Designing a minibinder against Mycoplasma L-threonylcarbamoyladenylate synthase

The target is L-threonylcarbamoyladenylate synthase from Mycoplasma, possibly a single domain of it, and the binder is a helical protein of 65 residues. Nothing here is measured: every structure and every effect is a prediction.

Target sequence: MLKNHEENKAIELLKQNKIIILPTDTIYGLSAVYSLENERQINKIKKADLNKRLIILISSLDQLKDLDIVDQTDKELLLSDQPTTVIFKTKDSSVAVRLVKRQDIKNIINTVGPIISTSVNFHKFEPLKTKIDLENFNKDIVVFFDKELNGSASRIYDSINKKYIR

Starting design: GLTEEKREFFMNLLLDYFKENPDEADSKSPDEILELFGDYVKDFSPEEKKEFKEMIEVFQLYIDN

The binder starts with its first and third helices against a set of target strands and loops. From helix 1, Arg7, Glu8, Met11, Asn12 and Leu15 meet the stretch formed by target Asn161, Lys163 and Ile165. From helix 3, Met55, Val58 and Phe59 rest against target Asn161, Asp158 and Ile165 respectively, while Gln60, Leu61 and Tyr62 reach the region around target Lys52, Arg53 and Ser94. In a binder loop, Asp23 and Asp26 form salt bridges with target lysines.

Each variant is made from the best design so far and compared with it. Edits always refer to the binder.

Problem: What happens when L61Q puts a polar amide in helix 3?

Solution: The edit is predicted to be helpful and is kept. Leu61 lies against target Arg53, with a hydrogen bond between their backbones. Gln61 also lies against Arg53 and bonds to its backbone, although binder Gln60 loses a backbone hydrogen bond to target Lys52. Glutamine may suit this charged loop by being long enough to pack while offering polar groups.

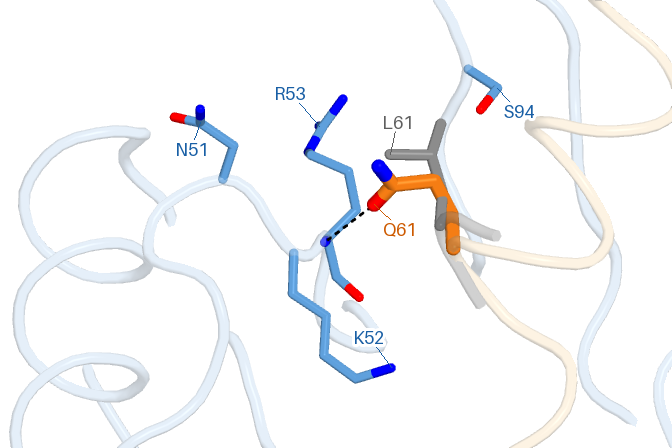
L61Q near target Lys52, Arg53 and Ser94, with the old side chain gray, the new one orange and target residues blue. Here and below, any dashes link polar atoms that lie close in one sampled model; only those that persist from model to model count as bonds in the text.

Problem: How does helix 3 take V58N/Q61E?

Solution: The pair is predicted to be very harmful, and the variant cannot be placed on the target with confidence. Val58 had been grazing target Ile87, Asp158, Ile160 and Ile165, a mostly greasy patch that may suit asparagine poorly. Glutamate also replaces the amide beside target Arg53, so neither edit can be singled out.

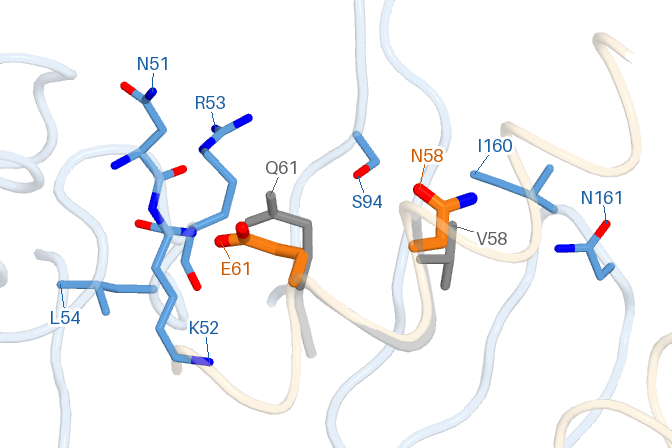
V58N/Q61E laid onto the earlier design's pose, near target Lys52, Arg53, Ser94, Ile160 and Asn161.

Problem: What does Y62D, an acid in place of a ring, do at the end of helix 3?

Solution: It is predicted to be harmful, leaving the binder's placement uncertain. Tyr62 fits against target Arg53, Ile87 and Ala96 and hydrogen-bonds to Ser94, including its backbone. Aspartate is probably too short and too polar to do the same work.

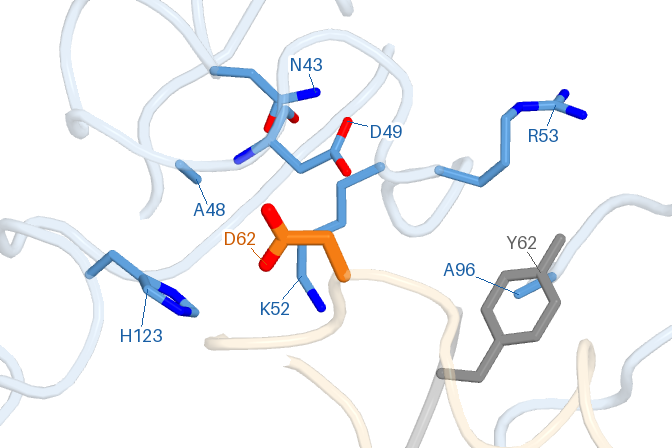
Y62D laid onto the earlier design's pose, near target Lys52, Arg53 and Ala96.

Problem: What comes of V58I, which adds one carbon in helix 3?

Solution: This edit is predicted to be helpful and is carried forward. Where valine only brushes the target, Ile58 settles against target Ile87 and Asp158. The extra carbon seems to fill a small gap.

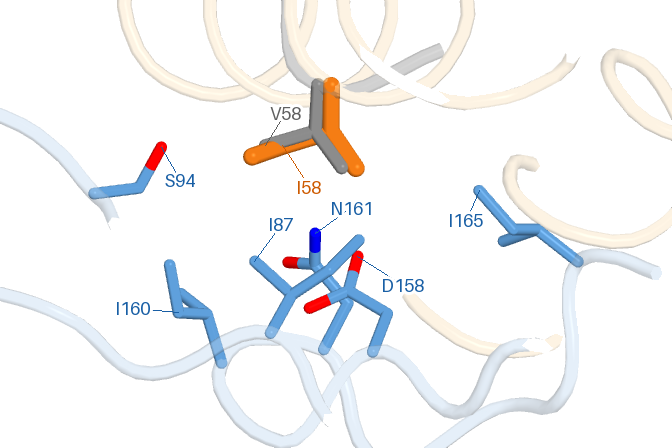
V58I among target Ile87, Asp158, Ile160 and Ile165.

Problem: How does L15N fare in helix 1?

Solution: The prediction is that it is very harmful. Leu15 leans on target Lys163 and Ile165, whereas Asn15 only skims Ile165. A lysine's carbon chain and an isoleucine make a nonpolar surface, which a short amide probably covers badly.

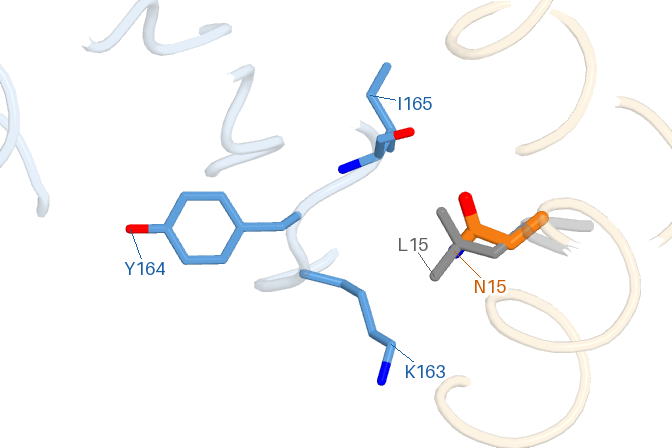
L15N beside target Lys163, Tyr164 and Ile165.

Problem: What follows from E8D/E54D, which shortens acids in helices 1 and 3?

Solution: Together they are predicted to be helpful, and both stay. Asp8 keeps the salt bridge to target Lys163 without glutamate's packing against it, and position 54 has no lasting target contact in either form. These contacts do not explain the gain or show which edit supplies it.

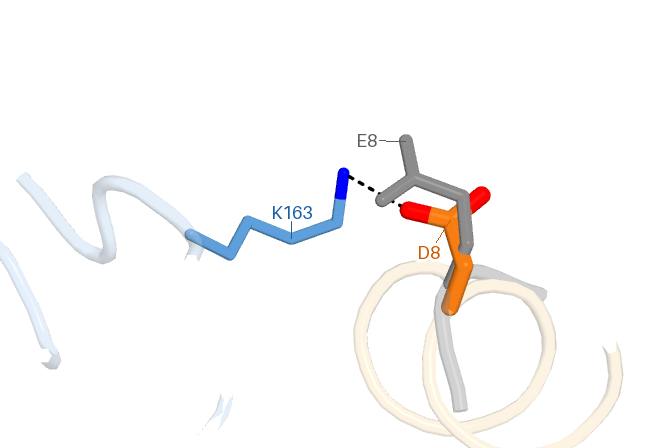
The E8D edit beside target Lys163.

Problem: What does F59H, one ring for another, do in helix 3?

Solution: It is predicted to be strongly harmful. His59 still meets target Ile165, as Phe59 does, but binder Ile58 loses its contact with target Ile87. The smaller, more polar ring may support this hydrophobic cluster less well.

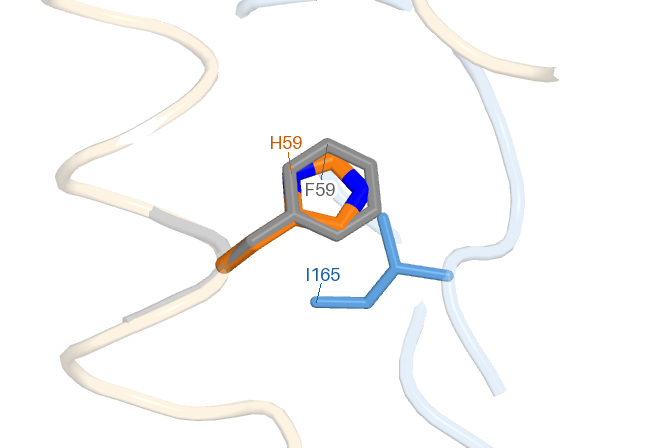
F59H beside target Ile165.

Problem: What is the effect of S29T in a binder loop?

Solution: It is predicted to be harmless, but with no gain it is not kept. Neither serine nor threonine touches the target consistently, which fits the lack of change.

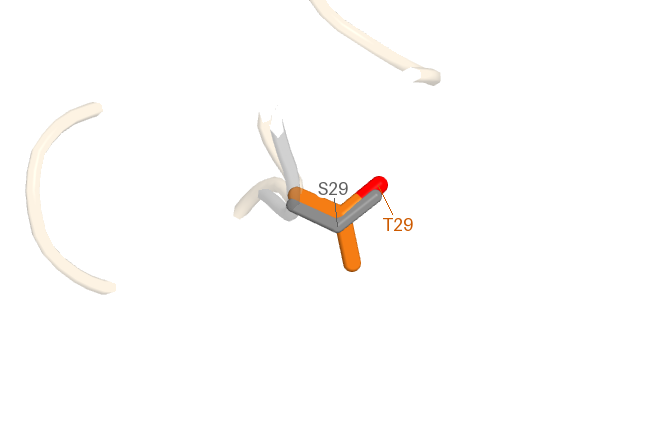
S29T, with no target residue close enough to be drawn.

Problem: How does the design respond to N12D/I63K, new charges in helix 1 and the tail after helix 3?

Solution: The combination is predicted to be harmful. Asp12 turns a hydrogen bond with target Lys163 into a salt bridge, and Lys63 retains isoleucine's backbone hydrogen bond to target Arg166. A lysine near that arginine might be repelled, but this variant cannot separate the edits.

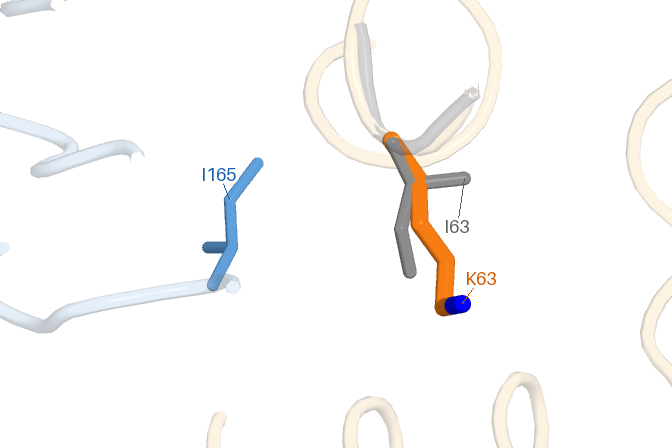
The I63K edit beside target Ile165.

Problem: What happens when D64N removes a charge from the tail?

Solution: The edit is predicted to be harmless, and Asp64 stays. Both residues make only glancing contact with target Lys52 and Arg166, so the charge appears to matter little.

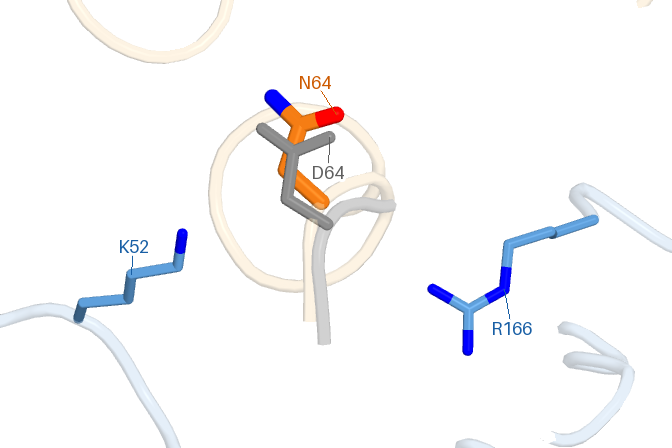
D64N near target Lys52 and Arg166.

Problem: What do Q60I/I63L do to helix 3 and the tail?

Solution: They are predicted to be helpful, and both are adopted. Ile60 grazes target Lys52 as glutamine did, and Leu63 keeps the backbone hydrogen bond to target Arg166. With contacts unchanged, the source of the gain is unclear, and the credit belongs to the pair.

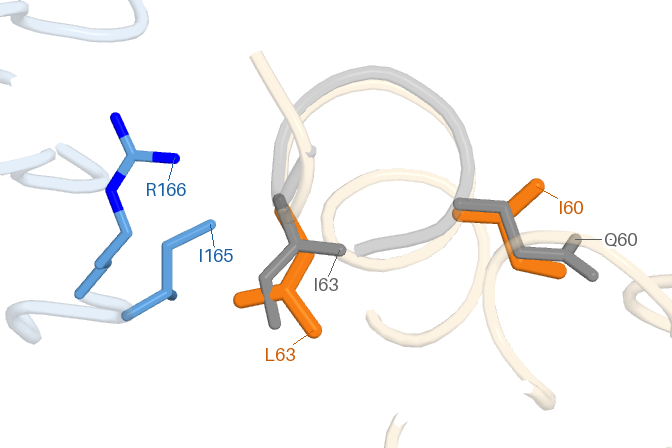
Q60I/I63L, with target Ile165 and Arg166.

Problem: How does I58F, an aromatic ring in helix 3, turn out?

Solution: It is predicted to be very harmful. Phe58 still meets target Ile87 and Asp158, but binder Arg7 and Leu15 lose their packing against target Asn161 and Lys163 respectively, and binder Gln61 loses its bond to the backbone of target Arg53. The ring is probably too bulky, shifting both helices.

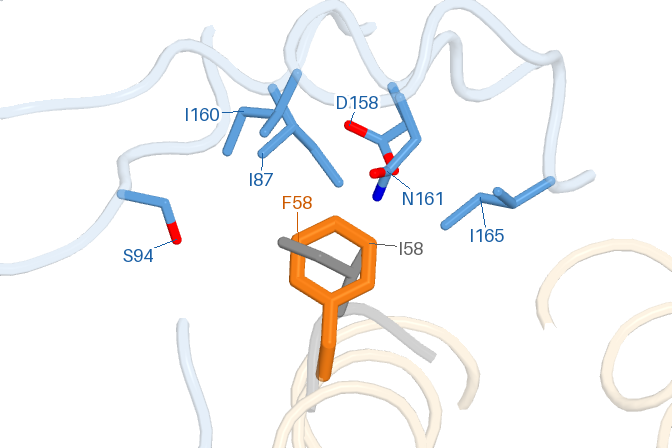
I58F among target Ile87, Asp158, Ile160 and Ile165.

Problem: What does M55Q change in helix 3?

Solution: The predicted effect is harmless, and methionine is retained. Gln55 sits more fully against target Asn161 than Met55 does, but the closer contact brings no benefit.

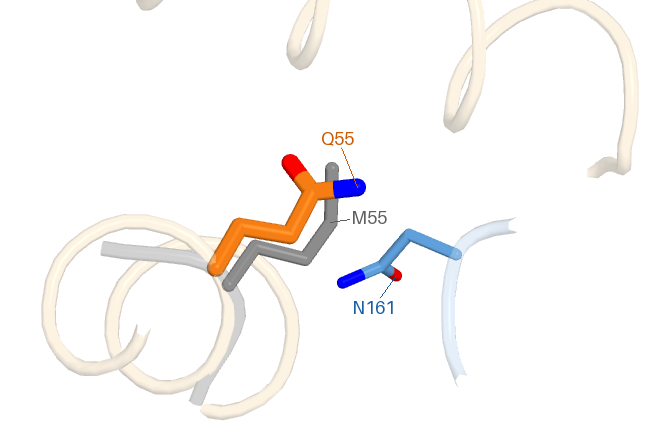
M55Q beside target Asn161.

Problem: What is the result of D8S/L63H, in helix 1 and the tail?

Solution: This variant is predicted to be harmful. Ser8 gives up the salt bridge to target Lys163, and the backbone of His63 bonds to target Lys52 instead of Arg166. Binder Gln61 also loses its bond to the backbone of target Arg53. Salt bridges gained from binder Asp23 and Asp64 to target Lys124 and Lys52 apparently fail to compensate. Either edit could be responsible.

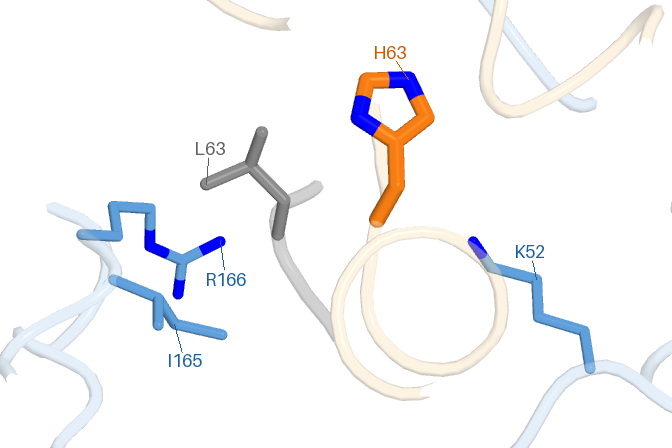
The L63H edit near target Lys52, Ile165 and Arg166.

Problem: What does L63K do in the tail by itself?

Solution: Alone, it is predicted to be harmful. The backbone hydrogen bond to target Arg166 survives, which points to the side chain. A positive charge may sit poorly beside target Ile165 and Arg166.

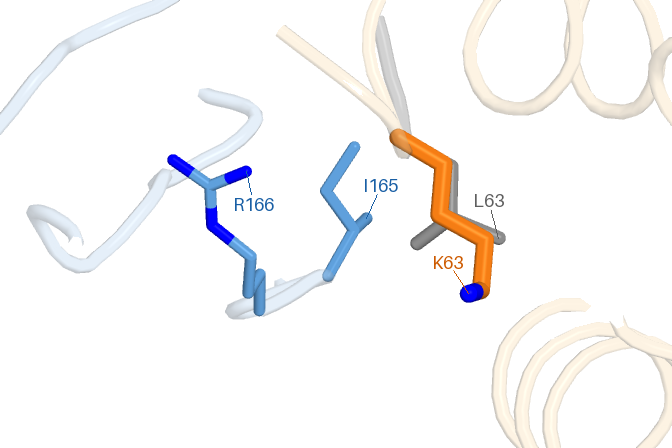
L63K near target Ile165 and Arg166.

Problem: How do D26N/I58V, in a loop and helix 3, affect the design?

Solution: They are predicted to be harmful. Asn26 rests against target His123 just as aspartate does, while Val58 keeps target Asp158 but loses Ile87. Since V58I helped on its own, its reversal is the likelier cause, though D26N may contribute.

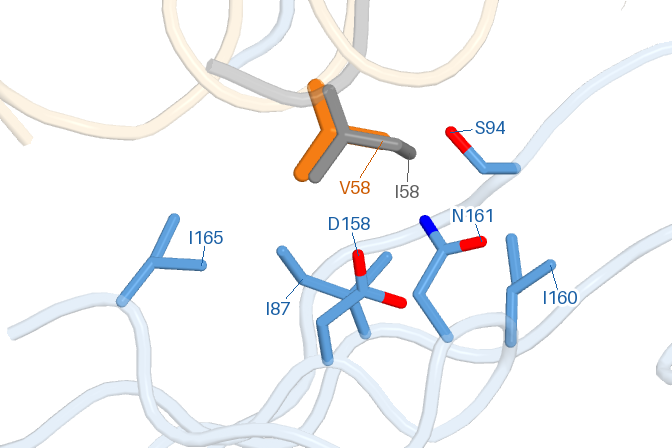
The I58V edit among target Ile87, Asp158, Ile160 and Ile165.

Problem: What happens with M55L/N65W, in helix 3 and at the binder's last residue?

Solution: The pair is predicted to be severely harmful. Asn65 touches target Ile55 and hydrogen-bonds to the backbone of target Arg53 and, through its own backbone, to Arg166. Trp65 does none of this and merely skims target Ile165. Binder Arg7, Gln61 and Leu63 lose hydrogen bonds too, despite added packing of binder Leu55 and Tyr62 against target Asn161 and Val95. Tryptophan plausibly dislodges the tail, but it is not tested alone.

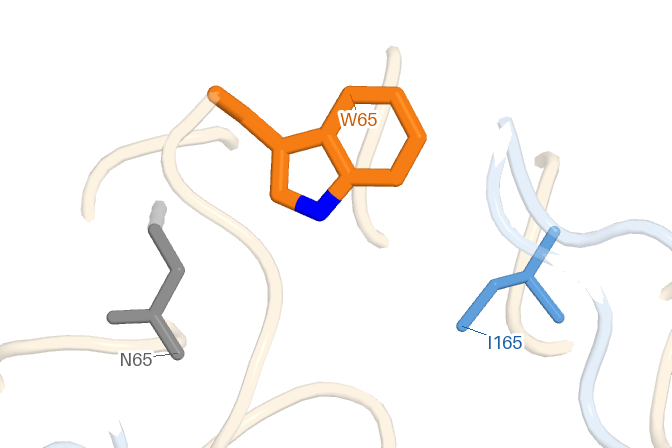
The N65W edit near target Ile165, with the old binder laid onto the new pose.

Problem: What comes of trimming the tail with L63A?

Solution: The edit is predicted to be harmful. Ala63 loses the backbone hydrogen bond to target Arg166 and has only slight contact with that residue and Ile165. A larger nonpolar side chain may help hold the backbone in position.

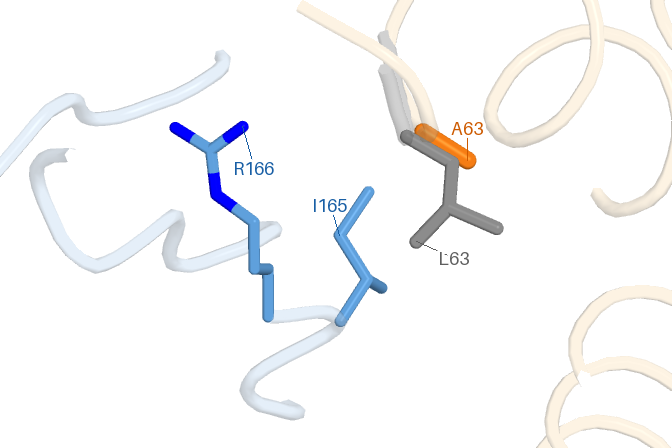
L63A near target Ile165 and Arg166.

Problem: How does helix 1 respond to the larger side chain of L15W?

Solution: It is predicted to be very harmful. Trp15 keeps leucine's contact with target Ile165 but loses that with Lys163. Taken with L15N, this suggests that the site needs the right shape as well as a nonpolar side chain.

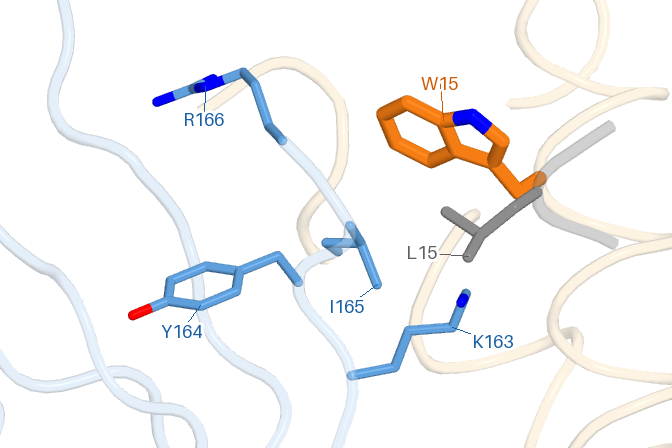
L15W near target Lys163, Tyr164, Ile165 and Arg166.

The best design overall carries E8D/E54D/V58I/Q60I/L61Q/I63L. It is predicted to be far better than the start, and its interface is modelled with confidence.

Final design: GLTEEKRDFFMNLLLDYFKENPDEADSKSPDEILELFGDYVKDFSPEEKKEFKDMIEIFIQYLDN

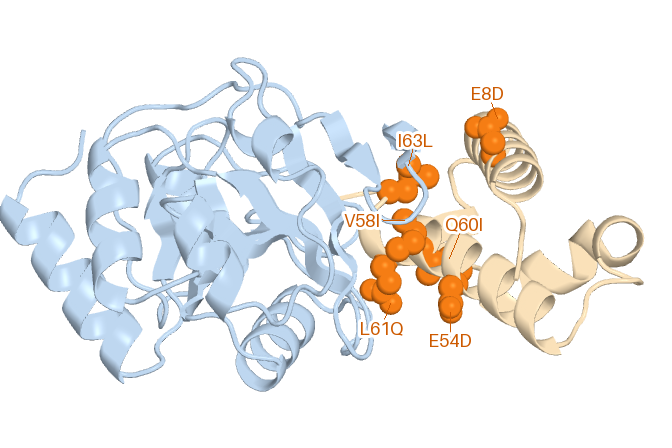
The whole final complex, with the target pale blue, the binder pale orange and side chains that differ from the start as orange spheres.

The predictions favor a closely fitted hydrophobic center: binder Leu15 against target Lys163 and Ile165, Ile58 against target Ile87 and Asp158, and Phe59 against target Ile165. Beside it, they favor binder Tyr62, whose ring and hydroxyl serve target Arg53, Ile87, Ala96 and Ser94, and binder Gln61 along target Arg53.

Around this center, the favored design keeps polar partners, with binder Arg7 bonding to target Asn161 and binder Asp8 and Asn12 to target Lys163, while binder Met11 lies against both. Its tail holds target Arg166 through backbone hydrogen bonds, with leucine at 63 and a small amide at 65. Binder positions 29, 55 and 64 tolerate the mild single edits tried.

The predictions argue against large rings at 15 and 58, polar replacements at 15 and 59, aspartate at 62, and lysine or alanine at 63. Asparagine at 58 and tryptophan at 65 are also suspect, though each is seen only alongside another edit.